Biochemist: The target is a HicA family toxin from a type II toxin-antitoxin system: MAELSPVSWTNLVKGLRKLGFDGPYQGGKHPYMIKGSLVLTIPNPHRGDIGVALLSRILRQAGVTKEEWLER

The starting binder is a nanobody, numbered sequentially along its chain: QVQLVESGGGVVQPGRSLRLSCAASGFTFDIPFVGWYRQAPGKQRELVASIITEVDKTNYADSVKGRFTISRDNSKNTMYLQMNSLKPEDTAVYYCAKVRLLGVGRVETYWGQGTQVTVSS

Predicted complex (target, then binder):
């Protein structure tokens, strides 16, 4: 019964790359990553973890299930 | 207020070329991804060619590599698709699209109304 945990910005990016996302790219206000035609914005880097609620929203927009993320 | 208008479609014989244009009006900021899509009768819309605008990285569907070229002219706010060596399988309505960033986890895609390309002998 594994659950999402907070992650650092660096580990978010590393995990998304393992799942096929390219980037990050700088963008205007927020960095973004791209997989195929899917454009995914992510938070700006800063100290502290990305909490589970925000992580869950990012994964949903990325088309990544909780199971895929946990097994990455 | 953002509008995309495709033009340049038509009926051509196999082996010929067409150049599609996509003129945009309204705005142009925070657009990381632009592309051409097509939808043949009875099929789902598919990505044909794209540009990641920050780095000018192009990508193409395997079915069109070597035959199609996406480009753009920022001074005219216009994107192009040069389609060479056309085949009957390229028959479709072609749509241009632009993806705009709105915030973390928020994007919006703008579509043109489409231009018909028909390749038949």
């Amino acid at each position: 019964m594994a659950e999402l945990s907070p992650v650092s910005w660096t580990n978010l990016v590393k995990g998304l790359r393992k799942l096929g996302f390219d980037g990050p790219y700088q963008g205007g206000k927020h960095p973004y990553m791209i997989k195929g035609s899917l454009v995914l914005t992510i938070p700006n880097p800063h100290r502290g973890d990305i909490g589970v609620a925000l992580l869950s929203r990012i994964l949903r927009q990325a088309g990544v299930t909780k199971e895929e993320w946990l097994e990455r | 207020q953002v509008q995309l208008v495709e033009s340049g479609g038509g009926v051509v014989q196999p082996g010929r070329s067409l150049r599609l244009s996509c003129a945009a009006s309204g705005f142009t900021f925070d657009i990381p991804f632009v592309g051409w899509y097509r939808q043949a009768p009875g099929k789902q819309r598919e990505l044909v060619a794209s540009i990641i605008t920050e780095v000018d990285k192009t990508n193409y569907a395997d079915s069109v590599k070597g035959r199609f070229t996406i480009s753009r002219d920022n001074s005219k706010n216009t994107m192009y698709l040069q389609m060479n060596s056309l085949k009957p399988e390229d028959t479709a309505v072609y749509y241009c699209a632009k993806v705009r960033l709105l915030g973390v986890g928020r994007v919006e895609t703008y579509w043109g109304q489409g231009t018909q390309v028909t390749v038949s002998s």

How does it sit?

Structural biologist: Every structure and binding outcome here is computed rather than measured. In CDR1, P32 rests on target Y32, and F33 on target I34, S37 and V39. CDR2 gathers around target Y25, with a salt bridge to target D22. CDR3 hydrogen-bonds through its backbone to target T41, on a strand, while framework residues Y37 and L47 touch target S37. This is our first incumbent, the best design so far.

Biochemist: Imagine a design differing only by F33Y, G105H and V107E. How would its affinity compare?

Structural biologist: Predicted affinity is lower. Binder F33 and V107 both touch target V39, and the G105 backbone bonds to target T41. A hydroxyl and a charge may suit that greasy valine poorly, but the new pose is uncertain and no substitution can be singled out.

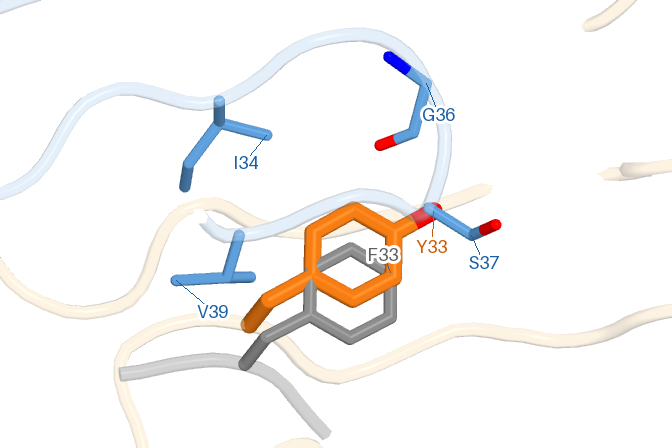
F33Y beside target I34, S37 and V39, with the old side chain gray, the new one orange and target residues blue. These views use one predicted model apiece and draw its polar contacts as dashes; the discussion ignores those that don't recur across predictions.

Biochemist: So if I introduce K57N, does binding go down?

Structural biologist: Yes, it is predicted to drop. Binder K57, in CDR2, makes the salt bridge with target D22. There is no reliable pose for the variant, but a shorter, neutral asparagine cannot keep that charge pairing, which probably explains the loss.

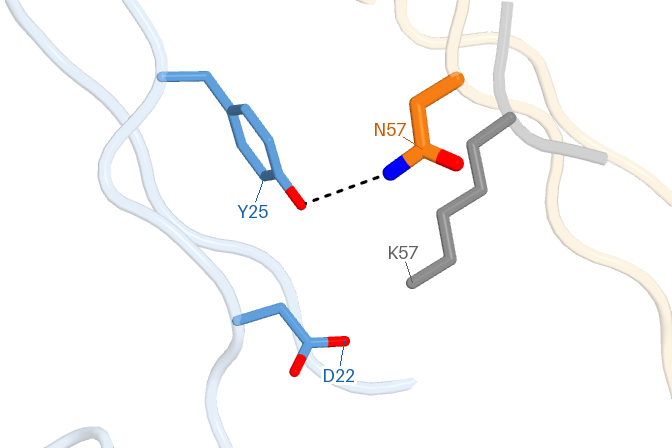
K57N near target D22 and Y25.

Biochemist: Which direction does binding move with I52M?

Structural biologist: Downward, in the prediction. Binder I52, also in CDR2, lies against target Y25 and I34. Methionine is still hydrophobic, but longer and more flexible, so it may fit less snugly. Its actual placement is unresolved.

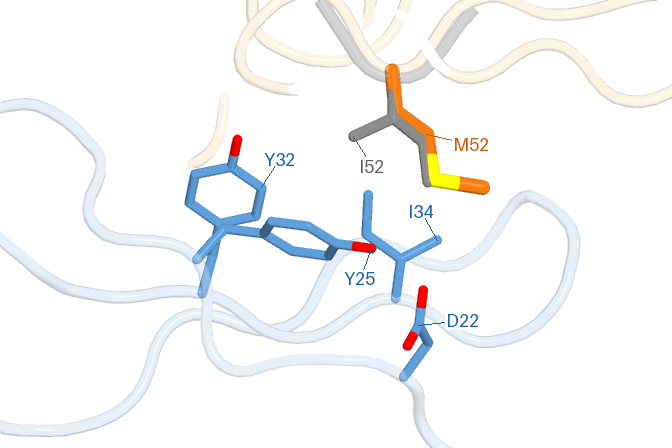
I52M laid onto the earlier design's pose, near target Y25, Y32 and I34.

Biochemist: With E54D, does the binder become less sticky?

Structural biologist: Yes, it is modelled as less sticky. Binder E54 reaches from CDR2 to lean on target Y25 and Q26, hydrogen-bonding to target Y32 and the backbone of Q26 and G27. Aspartate keeps the charge but is a carbon shorter. In this setting it may miss some of those partners, though the pose is too uncertain to tell.

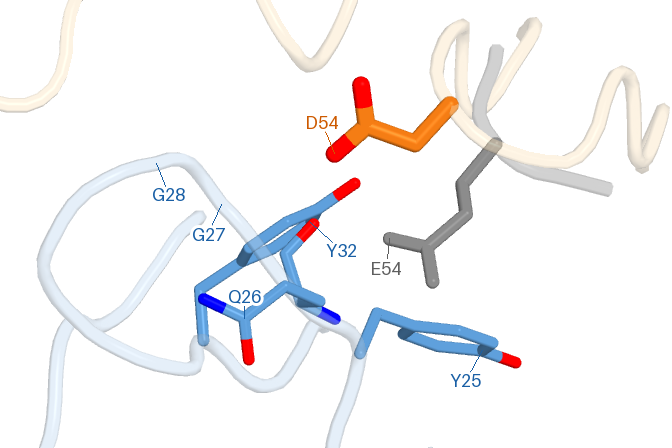
E54D beside target Y25, Q26, G27 and Y32.

Biochemist: Would you expect V104L to destabilise the complex?

Structural biologist: No, predicted stability stays about the same. Binder V104, in CDR3, nestles against target H30, I42 and P43. Leucine keeps those contacts and also reaches target T41, without evident benefit, so valine stays.

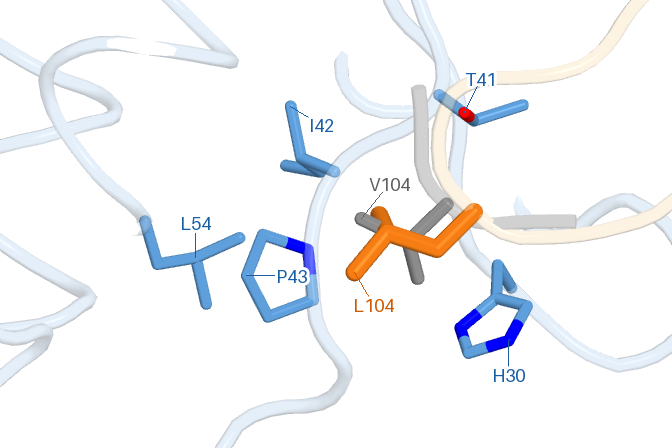
V104L among target H30, T41, I42 and P43.

Biochemist: Do P32L and E54G render the binder less effective?

Structural biologist: Yes, predicted binding is weaker. The rigid proline against target Y32 goes, as does the glutamate side chain that bonds to the target's loop. Both binder loops may loosen, but there is no dependable pose, and the effects cannot be separated.

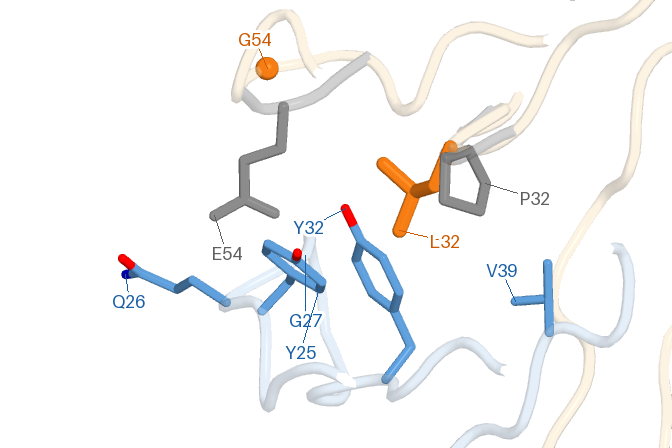
E54G and P32L laid onto the earlier design's pose, near target Y25, Q26 and Y32.

Biochemist: Picture the incumbent with P32Y and V107Y. How does affinity compare?

Structural biologist: It is predicted to be far lower. Compact side chains that touch target Y32 and V39, respectively, both become bulky aromatics. Crowding is plausible, although the variant cannot be placed with confidence.

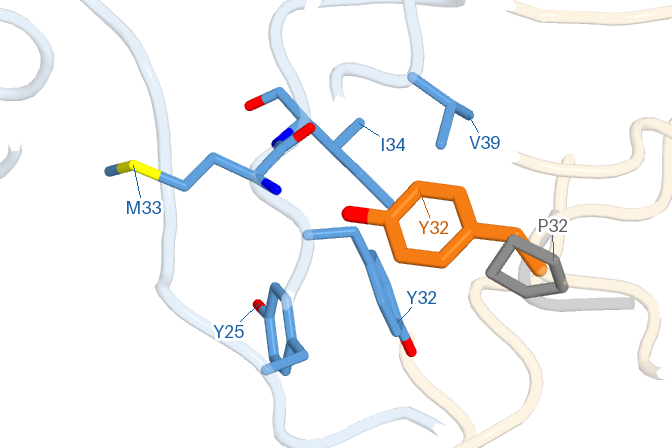
P32Y laid onto the earlier design's pose, near target Y32, I34 and V39.

Biochemist: If I introduce G105L, does binding go down?

Structural biologist: No, predicted binding goes up, and this becomes the incumbent. Glycine at this CDR3 position offers only a backbone hydrogen bond to target T41. Leucine keeps it, adds a backbone-to-backbone bond there, and bonds through its backbone to target Q61. Its side chain meets R57, I58 and Q61 on the target's helix, probably burying surface that glycine leaves uncovered.

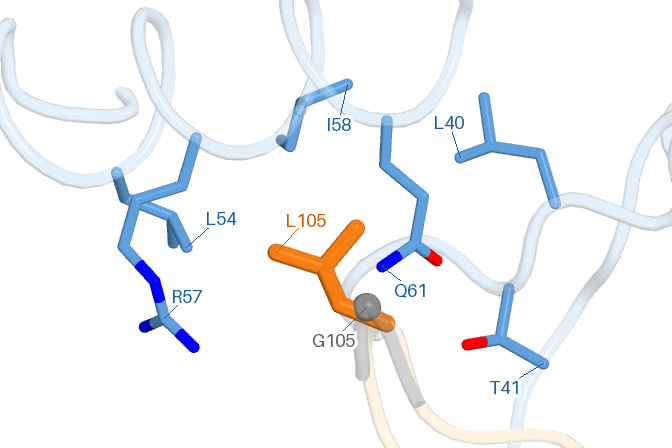
G105L beside target T41, R57, I58 and Q61.

Biochemist: Which way does binding move with F33I, L101D and L102R?

Structural biologist: Upward, as modelled, and all three carry forward. Binder I33 keeps phenylalanine's contacts with target I34 and V39 and adds Y32. In CDR3, L101 lies on target Y32 and T41, whereas D101 turns to target K29 and H30, hydrogen-bonding to the histidine's backbone and side chain. An acid plausibly suits that polar, basic loop. Binder R102, like the leucine before it, makes no lasting contact. Elsewhere, binder I31, L105 and V107 pick up target Y32, L40 and T41, respectively. The credit belongs to the set.

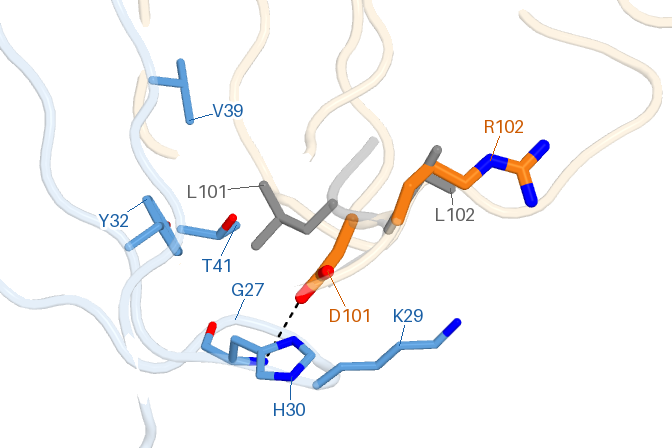
L101D and L102R with target K29, H30, Y32 and T41.

Biochemist: With I52L, does the binder become less sticky?

Structural biologist: No, it is predicted to be about equally sticky, so the incumbent stands. Leucine keeps target Y25 and trades I34 for Y32. Binder E54 lets go of target Q26, and binder V99 of target V39, at no clear net cost.

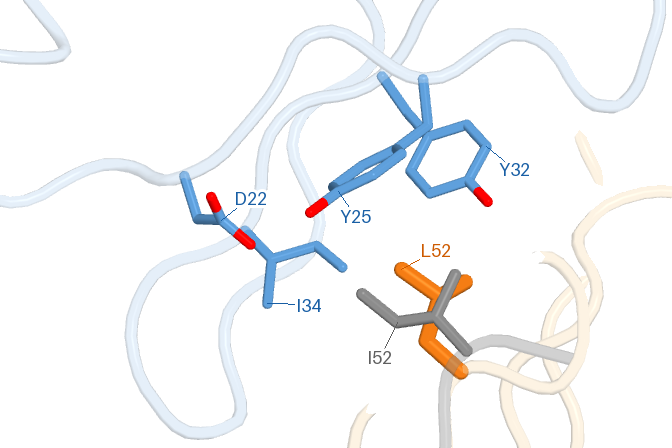
I52L near target Y25, Y32 and I34.

Biochemist: Would you expect D101N with L105R to destabilise the complex?

Structural biologist: Yes, the predicted destabilisation is large, leaving no trustworthy pose. Asparagine removes the negative charge beside target K29 and H30. Arginine brings a positive charge where leucine lies against target L40, I58 and the already positive R57. Either could hurt.

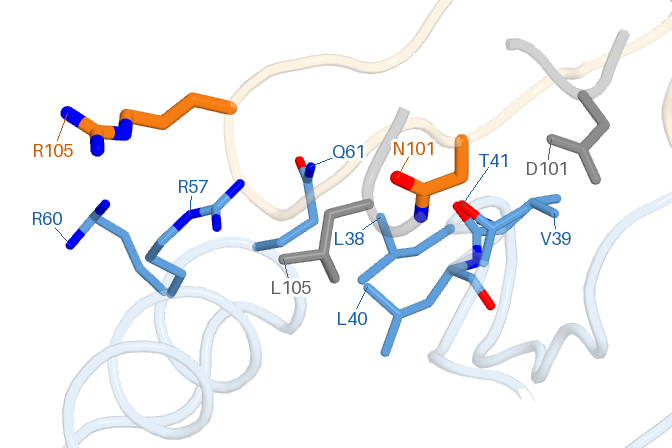
L105R and D101N laid onto the earlier design's pose, with target L40, T41, R57 and Q61.

Biochemist: Do P32M and E54D make the binder less effective?

Structural biologist: No, it is predicted to bind more effectively, and this is the new incumbent. Binder P32 touches target G27 and Y32. Methionine stretches across target Y32, V39 and T41, and its backbone bonds to that tyrosine. Binder D54 holds target Y25 and Q26 but loses glutamate's bond to Y32. Packing also shifts nearby: binder D30 and I52 gain contacts, while I31, Y37 and V107 lose some. Since E54D alone is unfavourable in the starting design, methionine may be compensating, but the surrounding sequence has changed too.

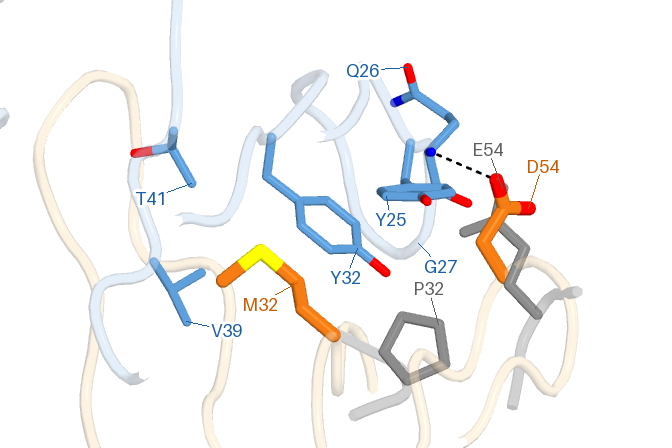
E54D and P32M beside target Y25, Q26, Y32, V39 and T41.

Biochemist: Imagine I52L on this incumbent. How would affinity compare?

Structural biologist: Computed affinity is roughly unchanged, so isoleucine stays. Here leucine keeps target Y25 and I34 but gives up Y32, while its neighbours gain and lose contacts. The position seems to accept either branched side chain.

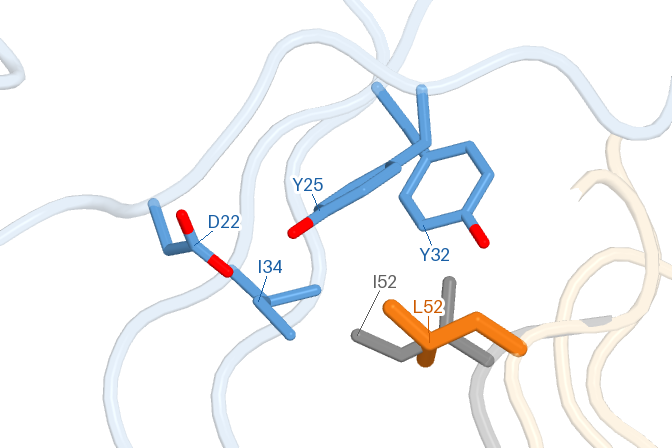
I52L with target D22, Y25, Y32 and I34.

Biochemist: So if I introduce M32P, I33Y and D101L, does binding go down?

Structural biologist: Yes, predicted binding drops steeply. Proline still bonds through its backbone to target Y32 but lacks methionine's reach to V39 and T41. Binder Y33 keeps target I34 and V39 but loses Y32. Binder L101 rests on target G27, Y32 and T41, giving up aspartate's hydrogen bonds to K29 and H30. Lost packing and lost polar anchoring may both contribute.

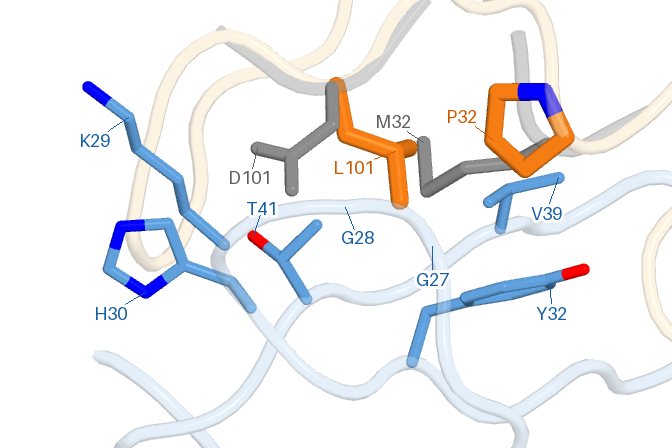
D101L and M32P with target K29, H30, Y32, V39 and T41.

Biochemist: Which direction does binding take with V55A and G103A?

Structural biologist: Sharply downward, by prediction. Binder V55, in CDR2, covers target Y25, and the backbone of G103, in CDR3, bonds to target T41. Alanine offers less packing surface at the first site and may crowd or strain the loop at the second. With no settled pose, both remain guesses.

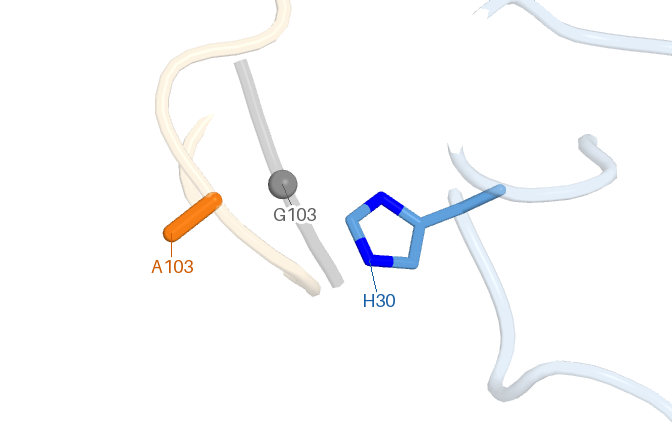
G103A near target H30.

Biochemist: With D101L, G103N and V107L, is the binder less sticky?

Structural biologist: Yes, it is expected to be far less sticky, and its placement is unclear. Leucine cannot reproduce aspartate's side-chain bonds to target K29 and H30, and asparagine adds bulk where glycine approaches target T41. Binder V107 only grazes target V39 and T41, so the contacts say little about that substitution.

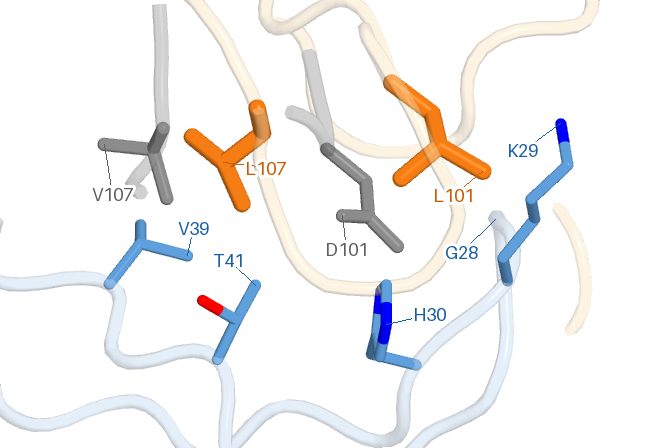
D101L and V107L laid onto the earlier design's pose, near target K29, H30, V39 and T41.

Biochemist: Would you expect V104Y to destabilise the complex?

Structural biologist: Yes, the modelled complex is much less stable. Valine fits against target H30, I42 and P43, whereas tyrosine merely brushes H30, and binder L105 loses target L40. Since leucine is tolerated here in the starting design, the ring probably exceeds the available space.

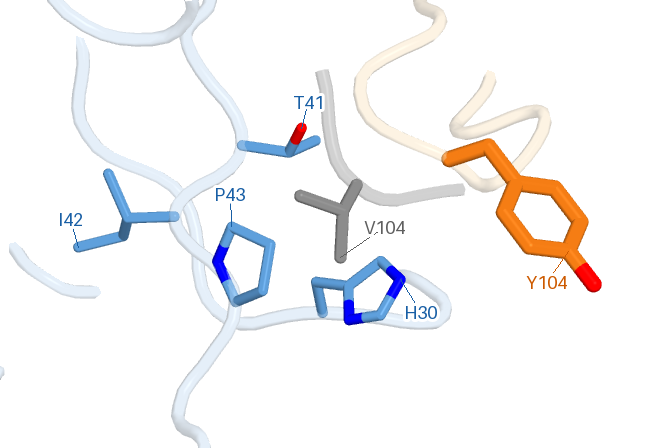
V104Y beside target H30, I42 and P43.

Biochemist: Which design is best overall?

Structural biologist: The one carrying P32M, F33I, E54D, L101D, L102R and G105L. It has a confidently modelled interface and is predicted to bind far better than the start: QVQLVESGGGVVQPGRSLRLSCAASGFTFDIMIVGWYRQAPGKQRELVASIITDVDKTNYADSVKGRFTISRDNSKNTMYLQMNSLKPEDTAVYYCAKVRDRGVLRVETYWGQGTQVTVSS

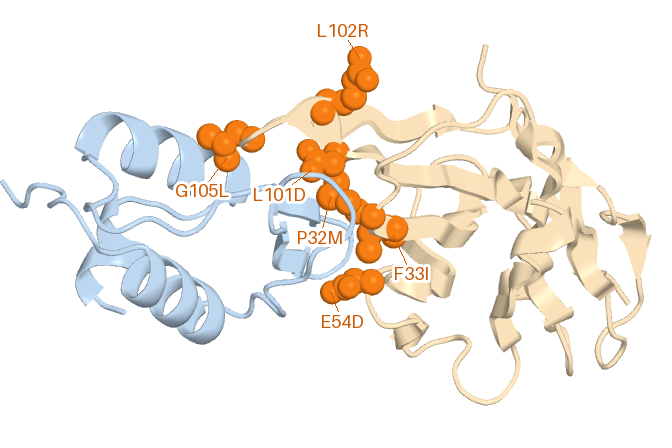
The whole final complex, with the target pale blue, the binder pale orange and side chains that differ from the start as orange spheres.

Biochemist: So what does this target want from a binder?

Structural biologist: The predictions favour a CDR3 whose backbone bonds to target T41, with glycine at binder position 103, valine or leucine at 104, and leucine at 105 reaching the target's helix. That last choice is the only gain isolated to one substitution. They also favour designs with binder D101 against target K29 and H30, and hydrophobic M32 and I33 over target Y32 and V39, though each arrives alongside other changes.

In CDR2, they favour isoleucine or leucine at 52 on target Y25, with V55 alongside, an acid at 54 by the backbone of target Q26, and K57 paired with target D22. They argue against removing that salt bridge, or placing methionine at 52 or tyrosine at 104. Combinations that replace binder G103, neutralise D101, put arginine at 105 or enlarge V107 also fare poorly, although the blame within each is unresolved.